A binder for a site built from strands and loops has to cover exposed nonpolar side chains while accommodating the charges beside them. On this target, a flavin reductase family protein from Rhizobium meliloti, leucine, valine and proline shared the site with an aspartate and an arginine.

Target: MDAVFNTTPTAIDKETLRSTFAVVPGPVSIITLGNRTERYGATAGSLISLSLEPPLIGFAMKRGSGLLMRLSLGTRFGVSVLAAGQEEAARDFAESERDRFERTPWCEESGVPRIDDALAWFACDVVARHEAGDHEIVVGLVTIAERSLRQALLFAERRFHAFSSHPANKDQSQ

Starting 72-residue minibinder: MVLYKKREEDEDGKYYTYESIERQANGLFKAVFIGRDYDDTSGAYVAGADNLTEEEAEAFLAEQKEEFKKRR

A model of the two together, with the target as the first chain:
Amino acid sequence: MDAVFNTTPTAIDKETLRSTFAVVPGPVSIITLGNRTERYGATAGSLISLSLEPPLIGFAMKRGSGLLMRLSLGTRFGVSVLAAGQEEAARDFAESERDRFERTPWCEESGVPRIDDALAWFACDVVARHEAGDHEIVVGLVTIAERSLRQALLFAERRFHAFSSHPANKDQSQ
Amino acid sequence: MVLYKKREEDEDGKYYTYESIERQANGLFKAVFIGRDYDDTSGAYVAGADNLTEEEAEAFLAEQKEEFKKRR
């Protein structure tokens, strides 16, 4: 017997979609490329783990962005996952085409910029780009991954939050 | 639709290769080859081709792998 799933698609209101997704907490990362002489960076809120073998991560970026136009196949890029307290860096790399690196401490690591004191670091090479509506998903092959013990920076409700353990996760035994 | 993705490490750990074959909307295939020396920050060896048959995609990747290894 064949099962029929009868769903009636309706056009989702764009404001409903935007406001609903805004409550979903996500990481905050800075995607970087270039070198000490010519460097670029942009804030991304869509970092995802895709595969362990091969080791792949991804993020989405709006088509037409300057950073995306520079992320051709084989390009090395860095991902600095931000920690609590790095909100100003997140804002600076989201809004300005100016040298965003002037006010945010950084160093060169594996041939690309790395934001100092971040929660996590990935060095990657672009291995694929896939269209997804008004964005592209960039897929990076991870060559280096490092983490720190810092508290994570989250974004939800159009606001930054510091990650905190849920009270239910605290030791309840006496 | 992706047929496969494969990363291989050099036996001495000096480079990697990455290959993929994807089915395109027109039913033909796109192939991508990347080879990179870990200590070379200037760039990767990158080669791609589209509108291939499956056999052509496999041959393309084999040729690019040999060319990358030869230039090292």
């Amino acid at each position: 017997m064949d099962a029929v799933f009868n769903t009636t698609p309706t056009a989702i209101d764009k404001e409903t979609l935007r406001s609903t997704f805004a409550v979903v907490p996500g990481p905050v990362s800075i995607i970087t490329l270039g070198n000490r002489t010519e460097r670029y960076g942009a804030t991304a809120g869509s970092l995802i783990s895709l595969s362990l073998e091969p080791p792949l991560i991804g993020f989405a970026m709006k088509r037409g962005s300057g950073l995306l136009m520079r992320l051709s196949l084989g390009t090395r890029f860095g991902v600095s996952v931000l920690a609590a307290g790095q909100e100003e860096a997140a804002r600076d790399f989201a809004e300005s085409e100016r040298d965003r690196f002037e006010r945010t401490p950084w160093c060169e690591e594996s041939g690309v910029p790395r934001i100092d004191d971040a929660l996590a670091w990935f060095a990657c090479d672009v291995v694929a780009r896939h269209e997804a509506g008004d964005h592209e998903i960039v897929v990076g092959l991870v060559t280096i991954a490092e983490r720190s013990l810092r508290q994570a920076l989250l974004f939800a409700e159009r606001r930054f939050h510091a990650f905190s353990s849920h009270p239910a996760n605290k030791d309840q035994s006496q | 639709m992706v047929l496969y993705k494969k990363r291989e490490e050099d036996e001495d750990g000096k480079y990697y290769t990455y290959e993929s074959i994807e089915r395109q909307a027109n039913g033909l295939f796109k192939a991508v080859f990347i080879g990179r020396d870990y200590d070379d920050t200037s760039g990767a060896y990158v080669a791609g081709a589209d509108n291939l048959t499956e056999e052509e995609a496999e041959a393309f990747l084999a040729e690019q792998k040999e060319e990358f290894k030869k230039r090292r």

All structures and binding changes here came from computation, not measurement. Each round mutated the parent, the best design so far. Of the residues named, those numbered below 50 are the binder's and the rest are the target's.

Round 1 combined R7Y and G48E. R7, on strand 1, lay against target L141, while G48, on strand 4, had no lasting contact. The variant looked like a better binder in the model and became the parent. Y7 kept L141 and added P54 and P55, whereas E48 only grazed L73. A ring against prolines plausibly helped, although neither mutation was tested alone.

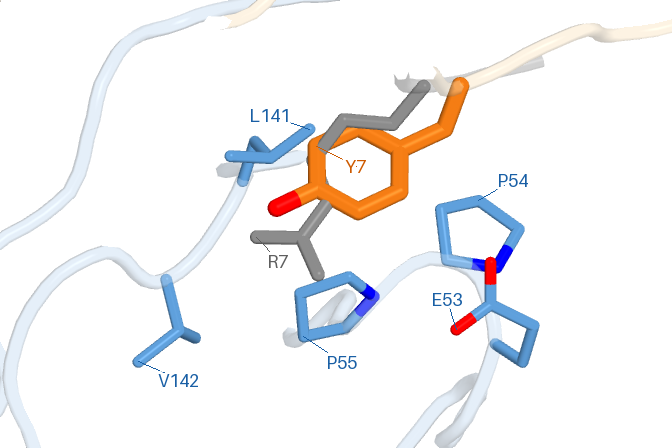
R7Y beside target P54, P55 and L141, with the old side chain gray, the new one orange and target residues blue. Each close-up shows one of several predicted models, with close polar atoms joined by dashes; the text goes by what most predictions agree on, which may be fewer bonds.

Round 2 made K5P in a loop, where the lysine now only brushed target L56. This binder was predicted to bind much more tightly, and the mutation was kept. P5 rested on P54, while R36 and Y38 gained contacts with target R76, and T41 with G111. Proline may have stiffened the loop and helped seat the whole face.

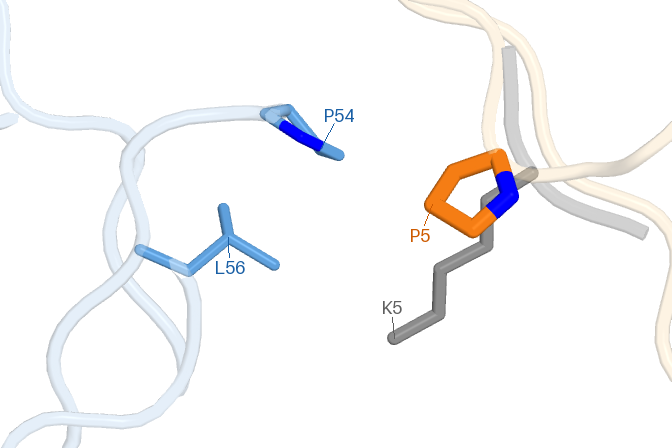
K5P beside target P54 and L56.

Round 3 tried Y16H on strand 2, where tyrosine hydrogen-bonded to target D125 and leaned on L141. The variant was expected to associate less readily than the parent. H16 merely skimmed D125, L141 and T143, and Y38 lost its contacts. The shorter side chain probably could not serve both acid and leucine.

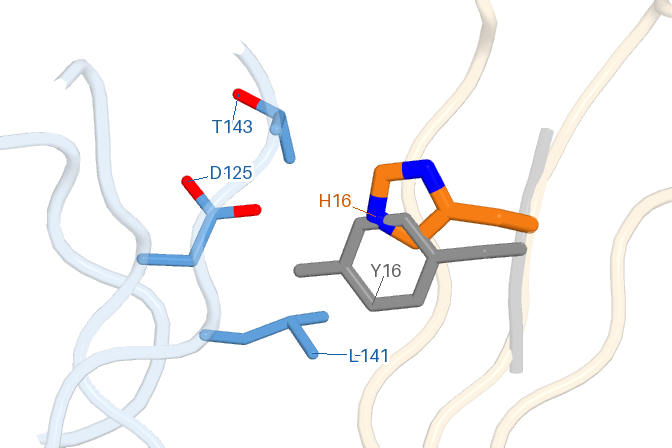
Y16H beside target D125, L141 and T143.

Round 4 paired Y38E with E48K. Loop residue Y38 touched target T143 and made a backbone hydrogen bond to R76; E48 grazed L73. Predicted affinity moved sharply downward. K48 still grazed L73, but E38 held nothing and Y7 lost its packing. The altered charges may have shifted the binder, with neither individually to blame on this evidence.

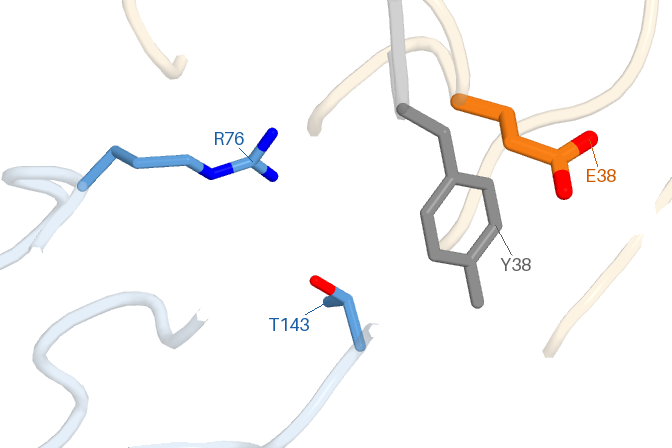
Y38E beside target R76 and T143.

Round 5 introduced Y7I and Y18L. Y7 covered target P54, P55 and L141, and Y18, on strand 2, covered P54, L56, V127 and L141. Computed binding was far weaker. No reliable bound structure emerged, so it is only an inference that aliphatic side chains were too small for this patch.

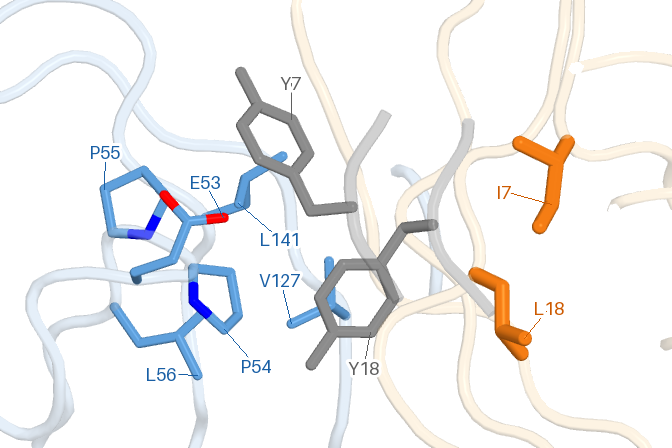
Y7I and Y18L, laid onto the earlier design's pose, near target P54, P55, L56, V127 and L141.

Round 6 tested Y38I, replacing the tyrosine that met target R76 and T143. Modelled affinity stayed about level, and the parent was retained. I38 only brushed R76, suggesting that the tyrosine's contacts were dispensable and that their loss alone did not explain round 4.

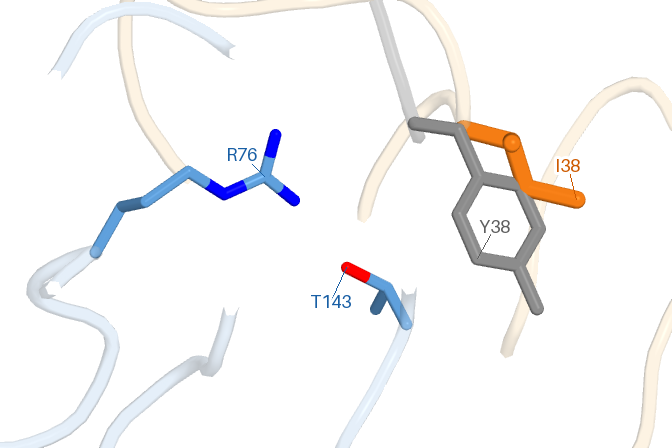
Y38I beside target R76 and T143.

Round 7 joined Y16A to R36M. Y16 met target D125 and L141. R36, on strand 3, formed a salt bridge with D125, hydrogen-bonded to the G74 backbone and lay against the like-charged R76. The variant looked like a far worse binder in the model. A16 lost contact, and M36 touched D125 and L141 without polar bonds. Covering a carboxylate while removing both its partners was probably costly.

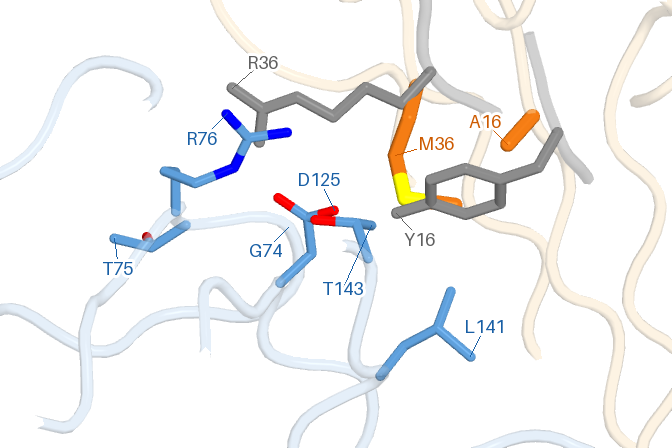
Y16A and R36M beside target G74, R76, D125 and L141.

Round 8 made Y18K, at the ring covering target P54, L56, V127 and L141. This binder was predicted to bind less tightly. K18 hydrogen-bonded to the V127 backbone but gave up the ring's packing, and contacts shifted elsewhere. One polar bond apparently could not repay the lost nonpolar cover.

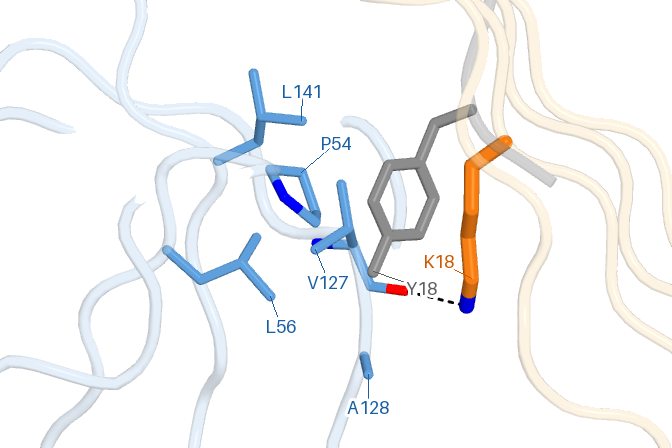
Y18K beside target P54, L56, V127 and L141.

Round 9 tested R36Q alone, replacing the link to target D125 and G74. The variant was expected to associate far less readily. It could not be placed with confidence, but neutral, shorter glutamine presumably could not stand in for the salt bridge.

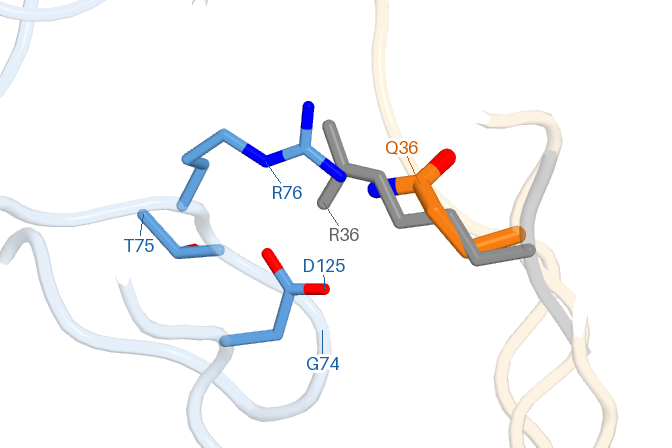
R36Q beside target G74, R76 and D125.

Round 10 combined V32Y and R36K on strand 3, where V32 touched target L73 and R36 bridged D125 and G74. Predicted affinity fell steeply. Again there was no trustworthy pose. Lysine kept the charge but may have lacked arginine's reach and spread of hydrogen-bond donors; alternatively, tyrosine may have crowded L73.

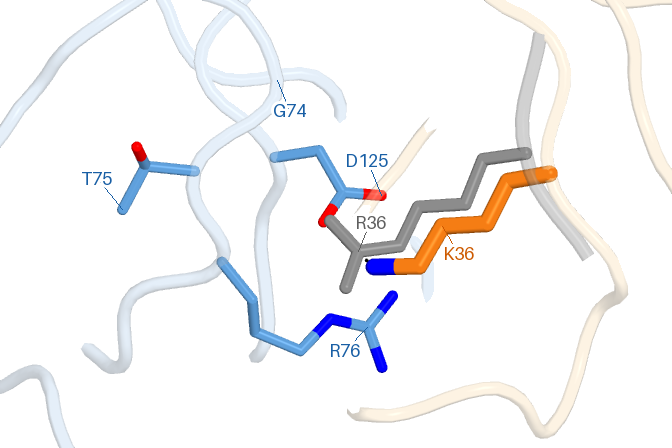
R36K beside target G74, R76 and D125.

Round 11 brought Y18F and Y38L. Y18 spanned the target's nonpolar patch, and Y38 met R76 and T143. The calculation gave much weaker binding. F18 retained only V127, L38 had no stable partner, and Y7 lost its packing as Y4 reached target E53. The binder seemed to have shifted, though the contacts did not reveal which mutation moved it.

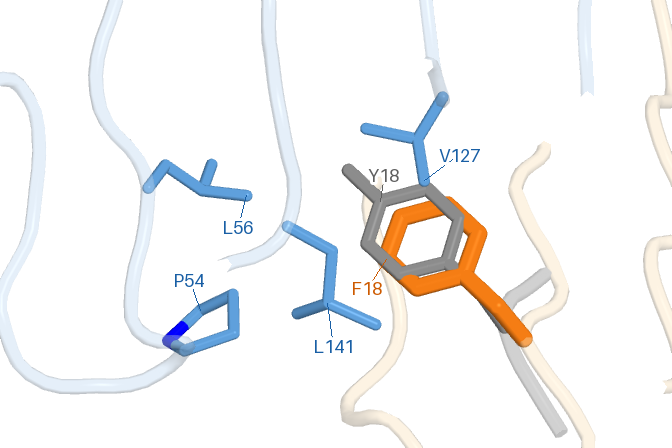
Y18F beside target P54, L56, V127 and L141.

Round 12 paired Y7F with I34F. Y7 lay on target P54, P55 and L141, and I34, on strand 3, on V127. Modelled affinity sank below the parent's. F7 kept the same partners, but F34 left V127 for G74 and D125, and Y38 and T41 lost their contacts. A bulky ring beside the aspartate was the likelier cause, though it was not isolated.

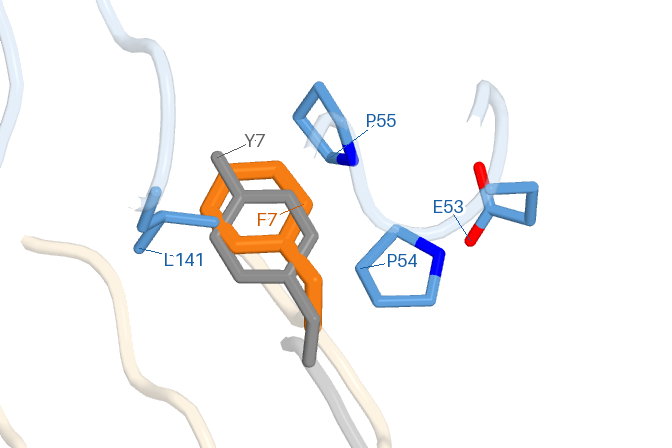
Y7F beside target P54, P55 and L141.

Round 13 combined I34F with Y38K, changing the residues that touched target V127 and, in the loop, R76 and T143. In the model, this looked like a worse binder than the parent. F34 again moved to G74 and D125, and K38 found no steady partner. The repeat strengthened the suspicion against F34 without proving it.

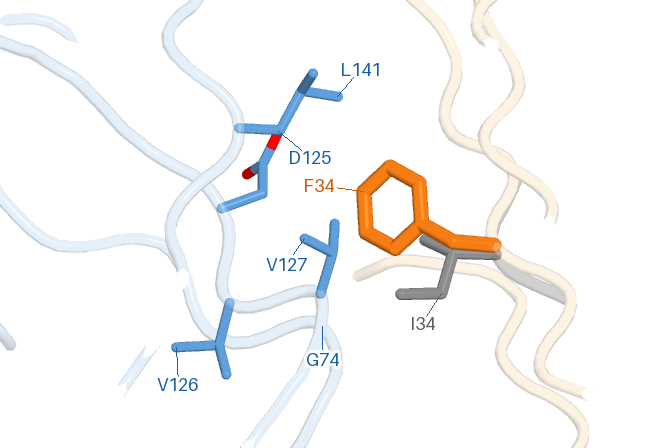
I34F beside target G74, D125 and V127.

Round 14 made Y7K, replacing the ring on target P54, P55 and L141. This binder was predicted to bind far less tightly. K7 made no lasting contact, and Y38 let go of R76 and T143. A flexible, charged side chain probably offered the prolines little to rest against.

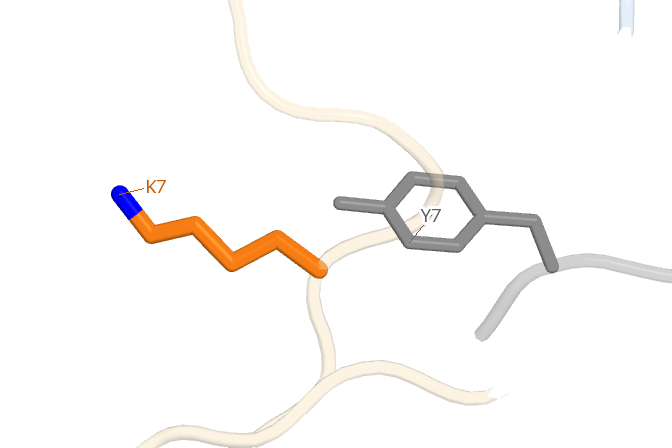
Y7K, with the old binder laid onto the new pose and no target residue near enough to draw.

Round 15 introduced E9P and Y18W. E9, on strand 1, had no steady contact, while Y18 covered target P54, L56, V127 and L141. The variant was expected to associate more readily, and both mutations were kept. W18 held the same partners, P9 had none, and P5 left P54. The larger indole may have covered the patch more fully, but an indirect effect of P9 remained possible.

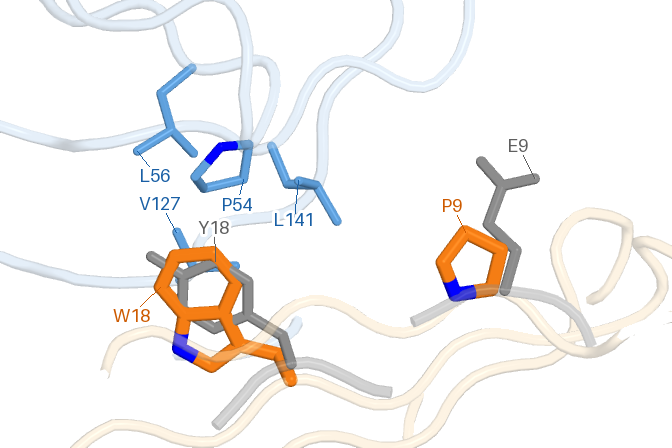
Y18W and E9P, with target P54, L56, V127 and L141.

The best design carried K5P, R7Y, E9P, Y18W and G48E, and was predicted to bind far better than the start.

Final sequence: MVLYPKYEPDEDGKYYTWESIERQANGLFKAVFIGRDYDDTSGAYVAEADNLTEEEAEAFLAEQKEEFKKRR

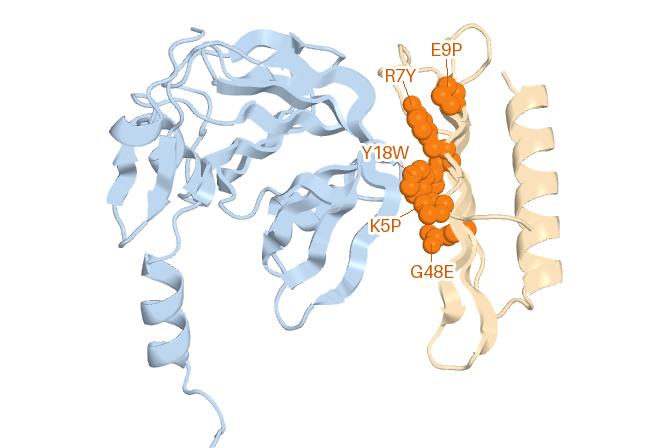
The final complex, with the target pale blue, the binder pale orange and the mutated side chains as orange spheres.

The predictions favored aromatic rings at binder positions 7 and 18, tyrosine and tryptophan in the best design, over target P54, P55, L56, V127 and L141. They also favored Y16 and R36 as polar partners for target D125, with arginine reaching the G74 backbone, and proline in the loop at position 5. Modest aliphatic side chains at 32 and 34 appeared to suit target L73 and V127, while position 38 tolerated isoleucine. They disfavored lysine on the nonpolar patch, shorter replacements for the aspartate's partners and, less certainly, bulky rings at 32 or 34 and charge at 38.